Engineer: Which surface of the phage gp6-like head-tail connector protein from Lactobacillaceae does this antibody Fv cover?
Target: MTVNPTELMDELHIDQSPTELTTVTNLINEATEIVNHSVSSTETQYQASSIYDLAIKTLATQLYYDRELSKGMSAGLLMMLDQLQGMVSGSDPDGT
Starting design: VH: QVQLQESGPGLVAPSQSLSITCTVSGFSLINYVINWVRQPPGKGLEWLGMIFRDGQTFYNSALKSRLSISKDNSKSQVFLKMNSLHTDDTARYYCARAALFGIGYWGQGTTVTVSS VL: DIVLTQSPASLSASVGETVTITCRASGNVFREVAWYQQKQGKSPQLLVYYASNLEDGVPSRFSGSGSGTQYSLKINSLQPDDFGSYYCQHVGSEFTFGGGTKLEIK

Predicted complex (target, then binder):
Amino acid sequence: MTVNPTELMDELHIDQSPTELTTVTNLINEATEIVNHSVSSTETQYQASSIYDLAIKTLATQLYYDRELSKGMSAGLLMMLDQLQGMVSGSDPDGT
Amino acid sequence: QVQLQESGPGLVAPSQSLSITCTVSGFSLINYVINWVRQPPGKGLEWLGMIFRDGQTFYNSALKSRLSISKDNSKSQVFLKMNSLHTDDTARYYCARAALFGIGYWGQGTTVTVSS
Amino acid sequence: DIVLTQSPASLSASVGETVTITCRASGNVFREVAWYQQKQGKSPQLLVYYASNLEDGVPSRFSGSGSGTQYSLKINSLQPDDFGSYYCQHVGSEFTFGGGTKLEIK
């Protein structure tokens, strides 16, 4: 896990209770799976990018405040995912 | 060297359509998101919309009924079209490449004046 | 939709002073905020992203901070080259800009 749960909680002004720490940690893990699935590549070099950590933090934040993503992912998050997808081989969106 | 350059009509009559072409160099449109932003004379910045690598578009909700963004990856060109022009659509129009978060590389912009 | 209110609309300061520009959002924007500088007659330039991260090549005298609905750009030790307009932007569901702050150097 490259995103630190307590650092994210501090950034969001979430009280550091054991219950909230567990929740935020689980959401970071879930967001990581979603981001990795969105890129859908065996190449993992994109995970060293600062965009990768920002995308995970952004998605975990959205899930914290709207667990069902009732309005979908934000355009800003989608832009970060699109850029991560552009970092891997065979990423031509119109080709193969 | 990353460059973006806008080319537009200069002067357009009200009720007509605006078409602006953004020509890019130093990078490929298949790898980057392009944004459109405008700035009326003496006013602030207004985000218009963006186009993703795969052609998916997002628009300013107040303007989306009048806007269309498209691109031709092989020509390194992105296109902005705006219908039903008003005089308050007079502005400098920018195309810009996304950064990590936000809008990192900007063209010089092109001025469009909407007047009878 | 999120509305960003910048304050002050304009300010004057001397070289060497420290200034702070604020950006207040109509709802929580969860640190999805960027800051831009626009010098007279030039295109905007990104300064800060995700509320507090400095874009490469931006001098360290610039810093961003904030959370929730309140965000700030601080410029320490103003230089003559810092005059111009500054904009915050919500980089969320739409990429809304604040109204801008004009900084004049005395």

Analyst: A mostly helical one. Numbering each chain sequentially, VH covers the target's L78, M79, M80, D82 and Q83 and reaches I51. VL lies across E11, H13, L54, K57, T61 and Y65, and both chains meet at A75. All structures and binding effects here are computed, not measured, and may be mistaken.

Engineer: Does VH L100->F/VL F30->E hurt binding?

Analyst: No, it is predicted to help, and the pair becomes the template. VH F100 keeps leucine's contact with the target's I51 and adds a backbone hydrogen bond to Q83. VL E30 rests on T61 and Y65 as phenylalanine did, while VL E32 gains contact with T58 and a hydrogen bond to Q62. These gains may outweigh a lost bond from VH R53 to Q85, but neither substitution can be credited alone.

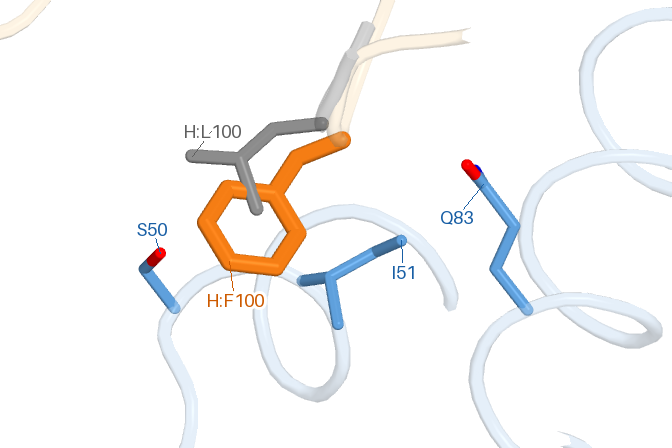
VH L100->F near the target's S50, I51 and Q83, with the old side chain gray, the new one orange and target residues blue. In every panel, a dashed line is a polar contact in that particular model; a bond that most other predictions lack is treated as absent in the text.

Engineer: True or false: VL Y49->L makes a weaker binder.

Analyst: False; predicted binding barely shifts, so the template stands. The framework tyrosine lies against the target's L54, which leucine only grazes. That contact may matter little, or be offset as VH M50 reaches M79 and VH R53 regains its bond to Q85.

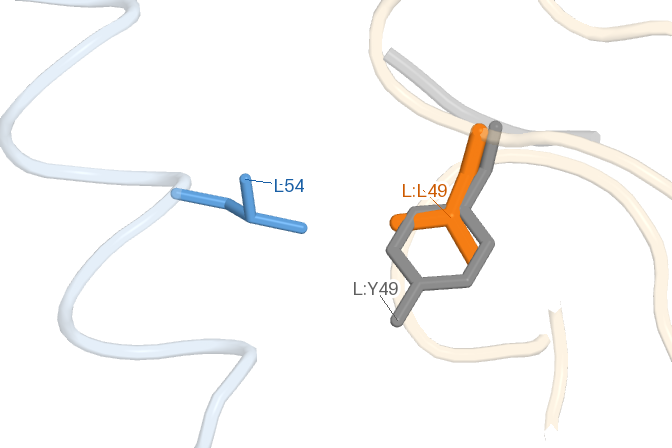
VL Y49->L beside the target's L54.

Engineer: Assume VH F52->P/VL R31->N is introduced. Is binding predicted to drop?

Analyst: Yes, sharply, and the pair is discarded. In the template, VH F52 covers the target's L78, M79 and D82, and VL R31 touches E11 and L12. The variant has no reliable bound structure. Losing the ring, constraining the backbone with proline or removing the positive charge could each contribute.

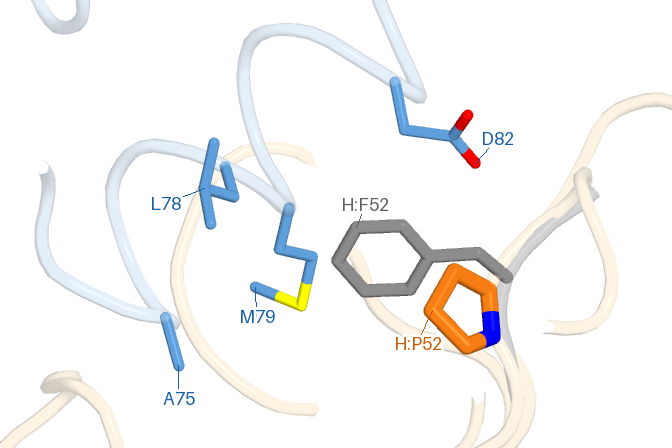
VH F52->P, laid onto the template's pose, with the target's A75, L78, M79 and D82.

Engineer: If we make VH A99->L/VL S93->N, does the binder lose grip?

Analyst: No, its modelled grip stays about the same, and neither is kept. VL N93 turns serine's faint contacts into packing on the target's S74 and a hydrogen bond to the A75 backbone. However, VH L99 lacks alanine's backbone bond to Q83, and VL E32 leaves T58, so gains and losses may cancel.

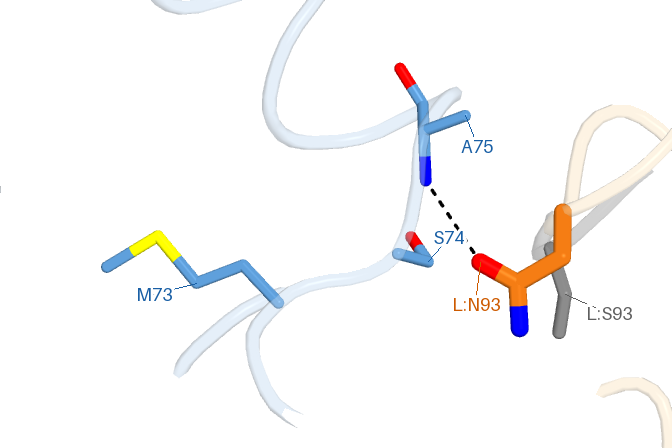
VL S93->N near the target's M73, S74 and A75.

Engineer: Does VH F101->R hurt binding?

Analyst: Yes, it is predicted to, so the template holds. This CDR-H3 phenylalanine sits against the target's M80. Arginine keeps that contact and reaches L54, but probably pays for bringing a charge among hydrophobic side chains.

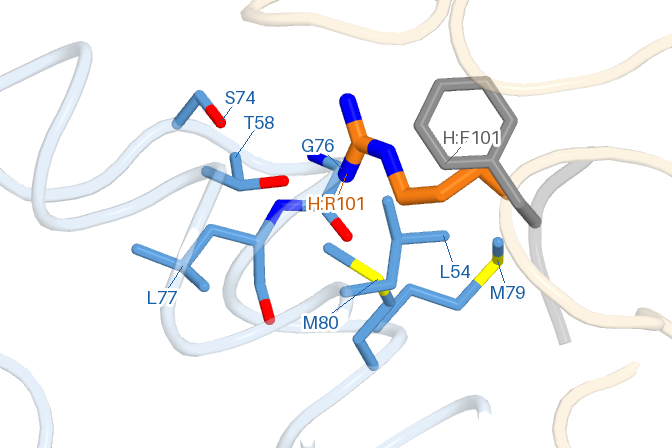
VH F101->R amid the target's L54, T58, G76, L77, M79 and M80.

Engineer: True or false: VH F101->L weakens the binder.

Analyst: False, it is predicted to bind more strongly, and this design becomes the template. Leucine keeps the target's M80 and adds G76, suggesting that a branched hydrophobic side chain fits better than a flat ring. VH A99 loses its backbone bond to Q83 with both leucine and arginine here, so that loss cannot explain their difference.

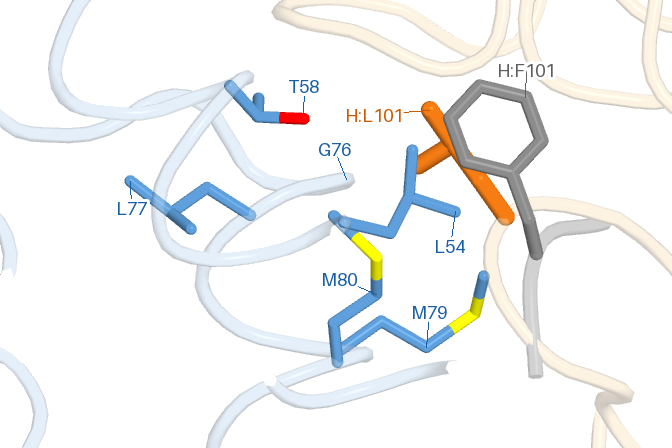
VH F101->L amid the target's L54, T58, G76, L77, M79 and M80.

Engineer: Assume VH F52->V goes in. Does predicted binding fall?

Analyst: Yes, steeply, and we keep phenylalanine. No dependable pose emerges. Valine is hydrophobic but presumably too short to span the target's L78, M79 and D82 as the ring does. This time the loss traces to that CDR-H2 position alone.

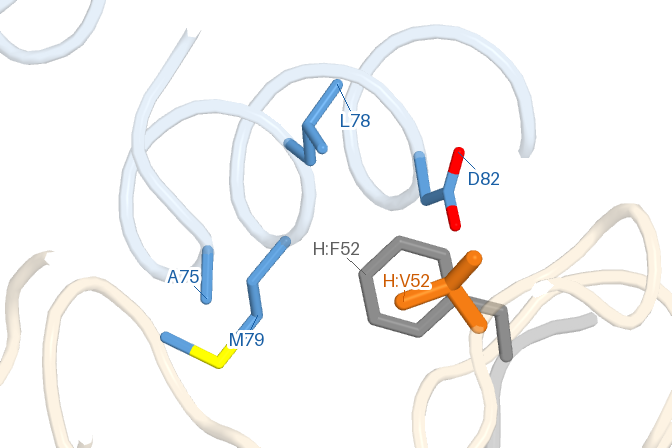
VH F52->V facing the target's A75, L78, M79 and D82.

Engineer: With VL G92->L, would the grip loosen?

Analyst: No, the computed grip is much the same, and glycine stays. Its backbone hydrogen-bonds to the backbones of the target's A75 and G76; leucine retains only the A75 bond. VL V91 picks up G76, while VH M50 and F58 leave A75. The interface seems to accommodate the bulk without profiting.

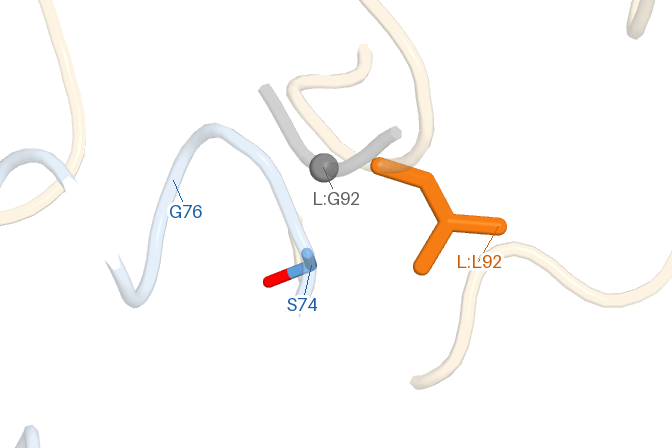
VL G92->L beside the target's S74 and G76.

Engineer: Does VH R53->Y harm binding?

Analyst: Yes, the predicted harm is large, so it is rejected. Arginine forms a salt bridge with the target's D82, hydrogen-bonds to the D82 and S91 backbones, and lies along Q85 and G86. Tyrosine yields no trustworthy pose, plausibly because a rigid, neutral ring cannot replace that charge and flexible reach.

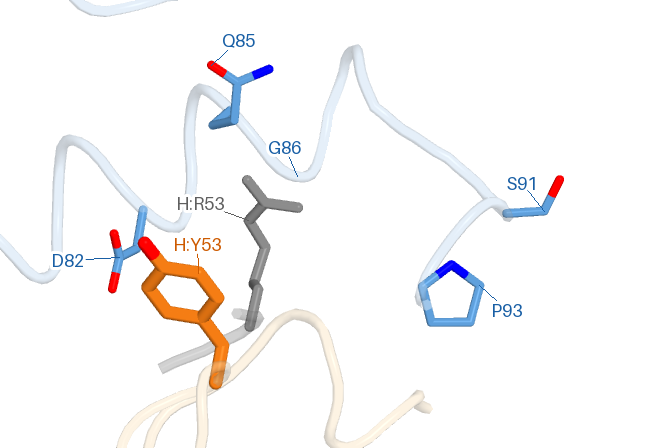
VH R53->Y near the target's D82, Q85, G86, S91 and P93.

Engineer: True or false: VH F58->W makes binding weaker.

Analyst: False; little change is expected, and the template stays. Both rings rest on the target's A75 and L78, so the larger one finds no new partner. VH D54 no longer sits close to the like-charged D82, without evident benefit.

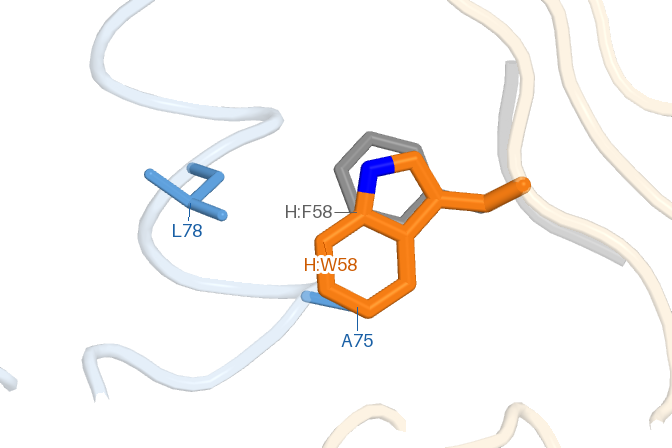
VH F58->W against the target's A75 and L78.

Engineer: Suppose we introduce VH M50->P/VH F52->W. Is binding predicted to drop?

Analyst: Yes, and the pair is set aside. Proline gives up methionine's contacts with the target's A75 and M79. Tryptophan holds M79 and D82 but misses L78, which VH F58 also leaves. Thinner coverage of this hydrophobic patch is a likely cause, though the substitutions cannot be separated.

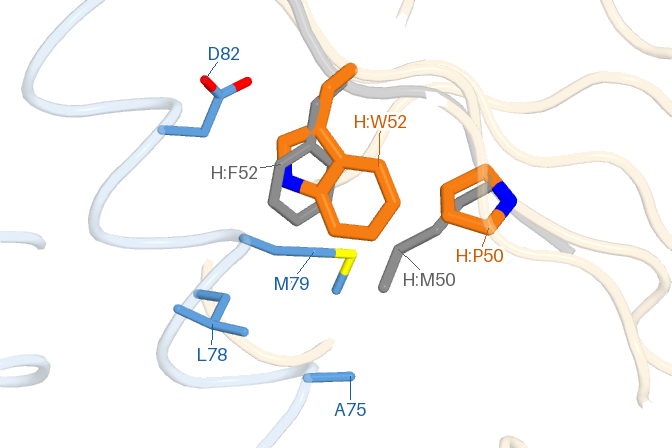
VH M50->P/VH F52->W with the target's A75, L78, M79 and D82.

Engineer: Would a VH D54->F/VH L101->T variant lose grip?

Analyst: Yes, its modelled grip loosens greatly, so the template is unchanged. VH F54 removes a negative charge near the target's D82, but loses P93 and finds no lasting contact. VH T101 still touches G76 and M80, though it is smaller and more polar than leucine. VL G92 and F95 also lose their contacts with G76. Either substitution could be responsible.

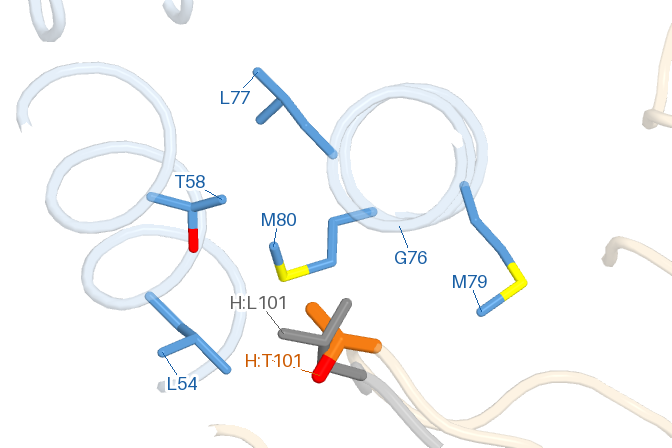
VH L101->T amid the target's L54, T58, G76, L77, M79 and M80.

Engineer: Does VH Y32->H hurt binding?

Analyst: No, the prediction improves, making this the template. Neither tyrosine nor histidine at this CDR-H1 position touches the target consistently, so the contacts do not explain the gain.

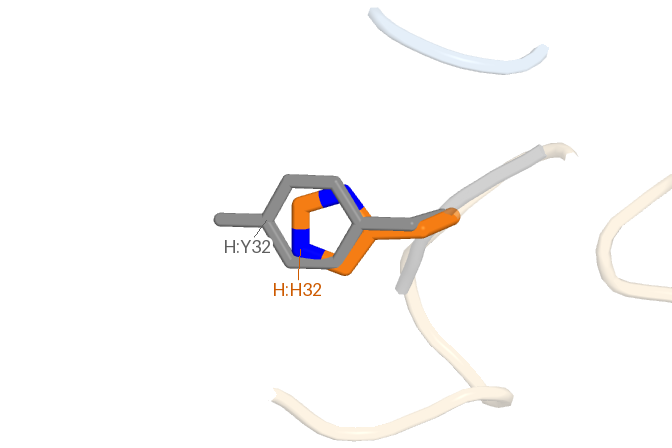
VH Y32->H, with no target residue close enough to draw.

Engineer: True or false: VH G102->A gives a weaker binder.

Analyst: False; predicted binding hardly moves, and glycine is retained. Both residues merely brush the target's M79. Nearby contacts trade off, with VL V91 gaining A75 and G76 as VH M50 loses M79 and VH F58 loses A75.

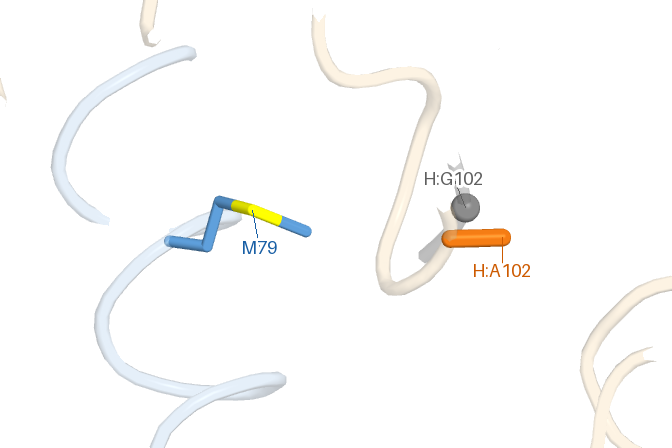
VH G102->A beside the target's M79.

Engineer: Assume VL F95->L is made. Should binding drop?

Analyst: Yes, it is predicted to drop, so phenylalanine remains. This CDR-L3 ring covers the target's A75, G76 and M79, whereas leucine only skims A75 and M79. VH F58 loses A75 too. Alanine and glycine offer little side chain, so the binder probably has to supply the bulk.

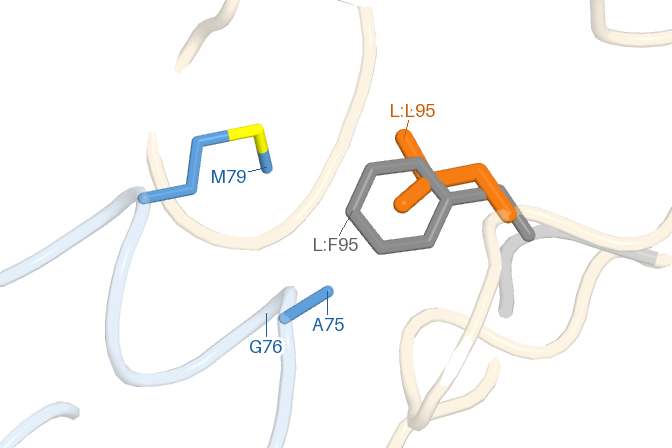
VL F95->L facing the target's A75, G76 and M79.

Engineer: If we make VH G102->R/VL R31->A, does the grip weaken?

Analyst: Yes, the computed grip is far weaker, with no credible pose, and neither is adopted. Arginine may crowd the spot near the target's M79 where glycine and alanine both fit. Meanwhile, VL A31 removes the long, positive side chain that met E11 and L12. Their shares of the loss are unknown.

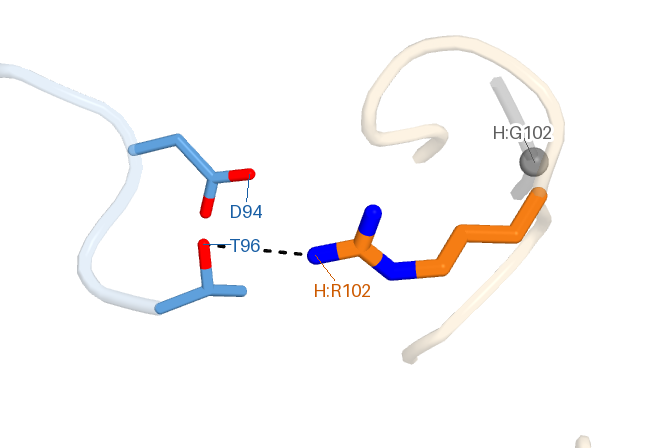
VH G102->R with the target's D94 and T96.

Engineer: Which design comes out best overall?

Analyst: The one carrying VH Y32->H/VH L100->F/VH F101->L/VL F30->E. It is predicted to bind far better than the start, with a confidently modelled interface.
Final design: VH: QVQLQESGPGLVAPSQSLSITCTVSGFSLINHVINWVRQPPGKGLEWLGMIFRDGQTFYNSALKSRLSISKDNSKSQVFLKMNSLHTDDTARYYCARAAFLGIGYWGQGTTVTVSS VL: DIVLTQSPASLSASVGETVTITCRASGNVEREVAWYQQKQGKSPQLLVYYASNLEDGVPSRFSGSGSGTQYSLKINSLQPDDFGSYYCQHVGSEFTFGGGTKLEIK

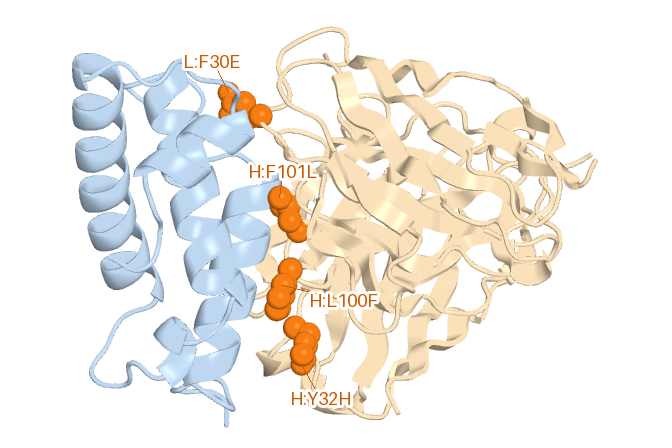
The final complex, with the target pale blue, the binder pale orange and side chains that differ from the start as orange spheres.

Engineer: What does this target want from a binder?

Analyst: The predictions favor hydrophobic coverage of its A75, G76, L78, M79 and M80, using phenylalanine at VH 52 and VL 95 and leucine at VH 101. Beside that patch, they favor arginine at VH 53, facing D82 and Q85. VH F100 on I51 and VL E30 on T61 and Y65 are supported as a pair, and VH H32 helps for no visible reason. VH M50 and VL R31 seem worth keeping, although neither is changed alone.

VL 49, VL 92 and VH 58 tolerate the alternatives tried, and VH 102 accepts glycine or alanine. The predictions argue against shrinking the rings at VH 52 or VL 95, exchanging VH R53 for a neutral ring, or placing a positive charge at VH 101 against the target's M80.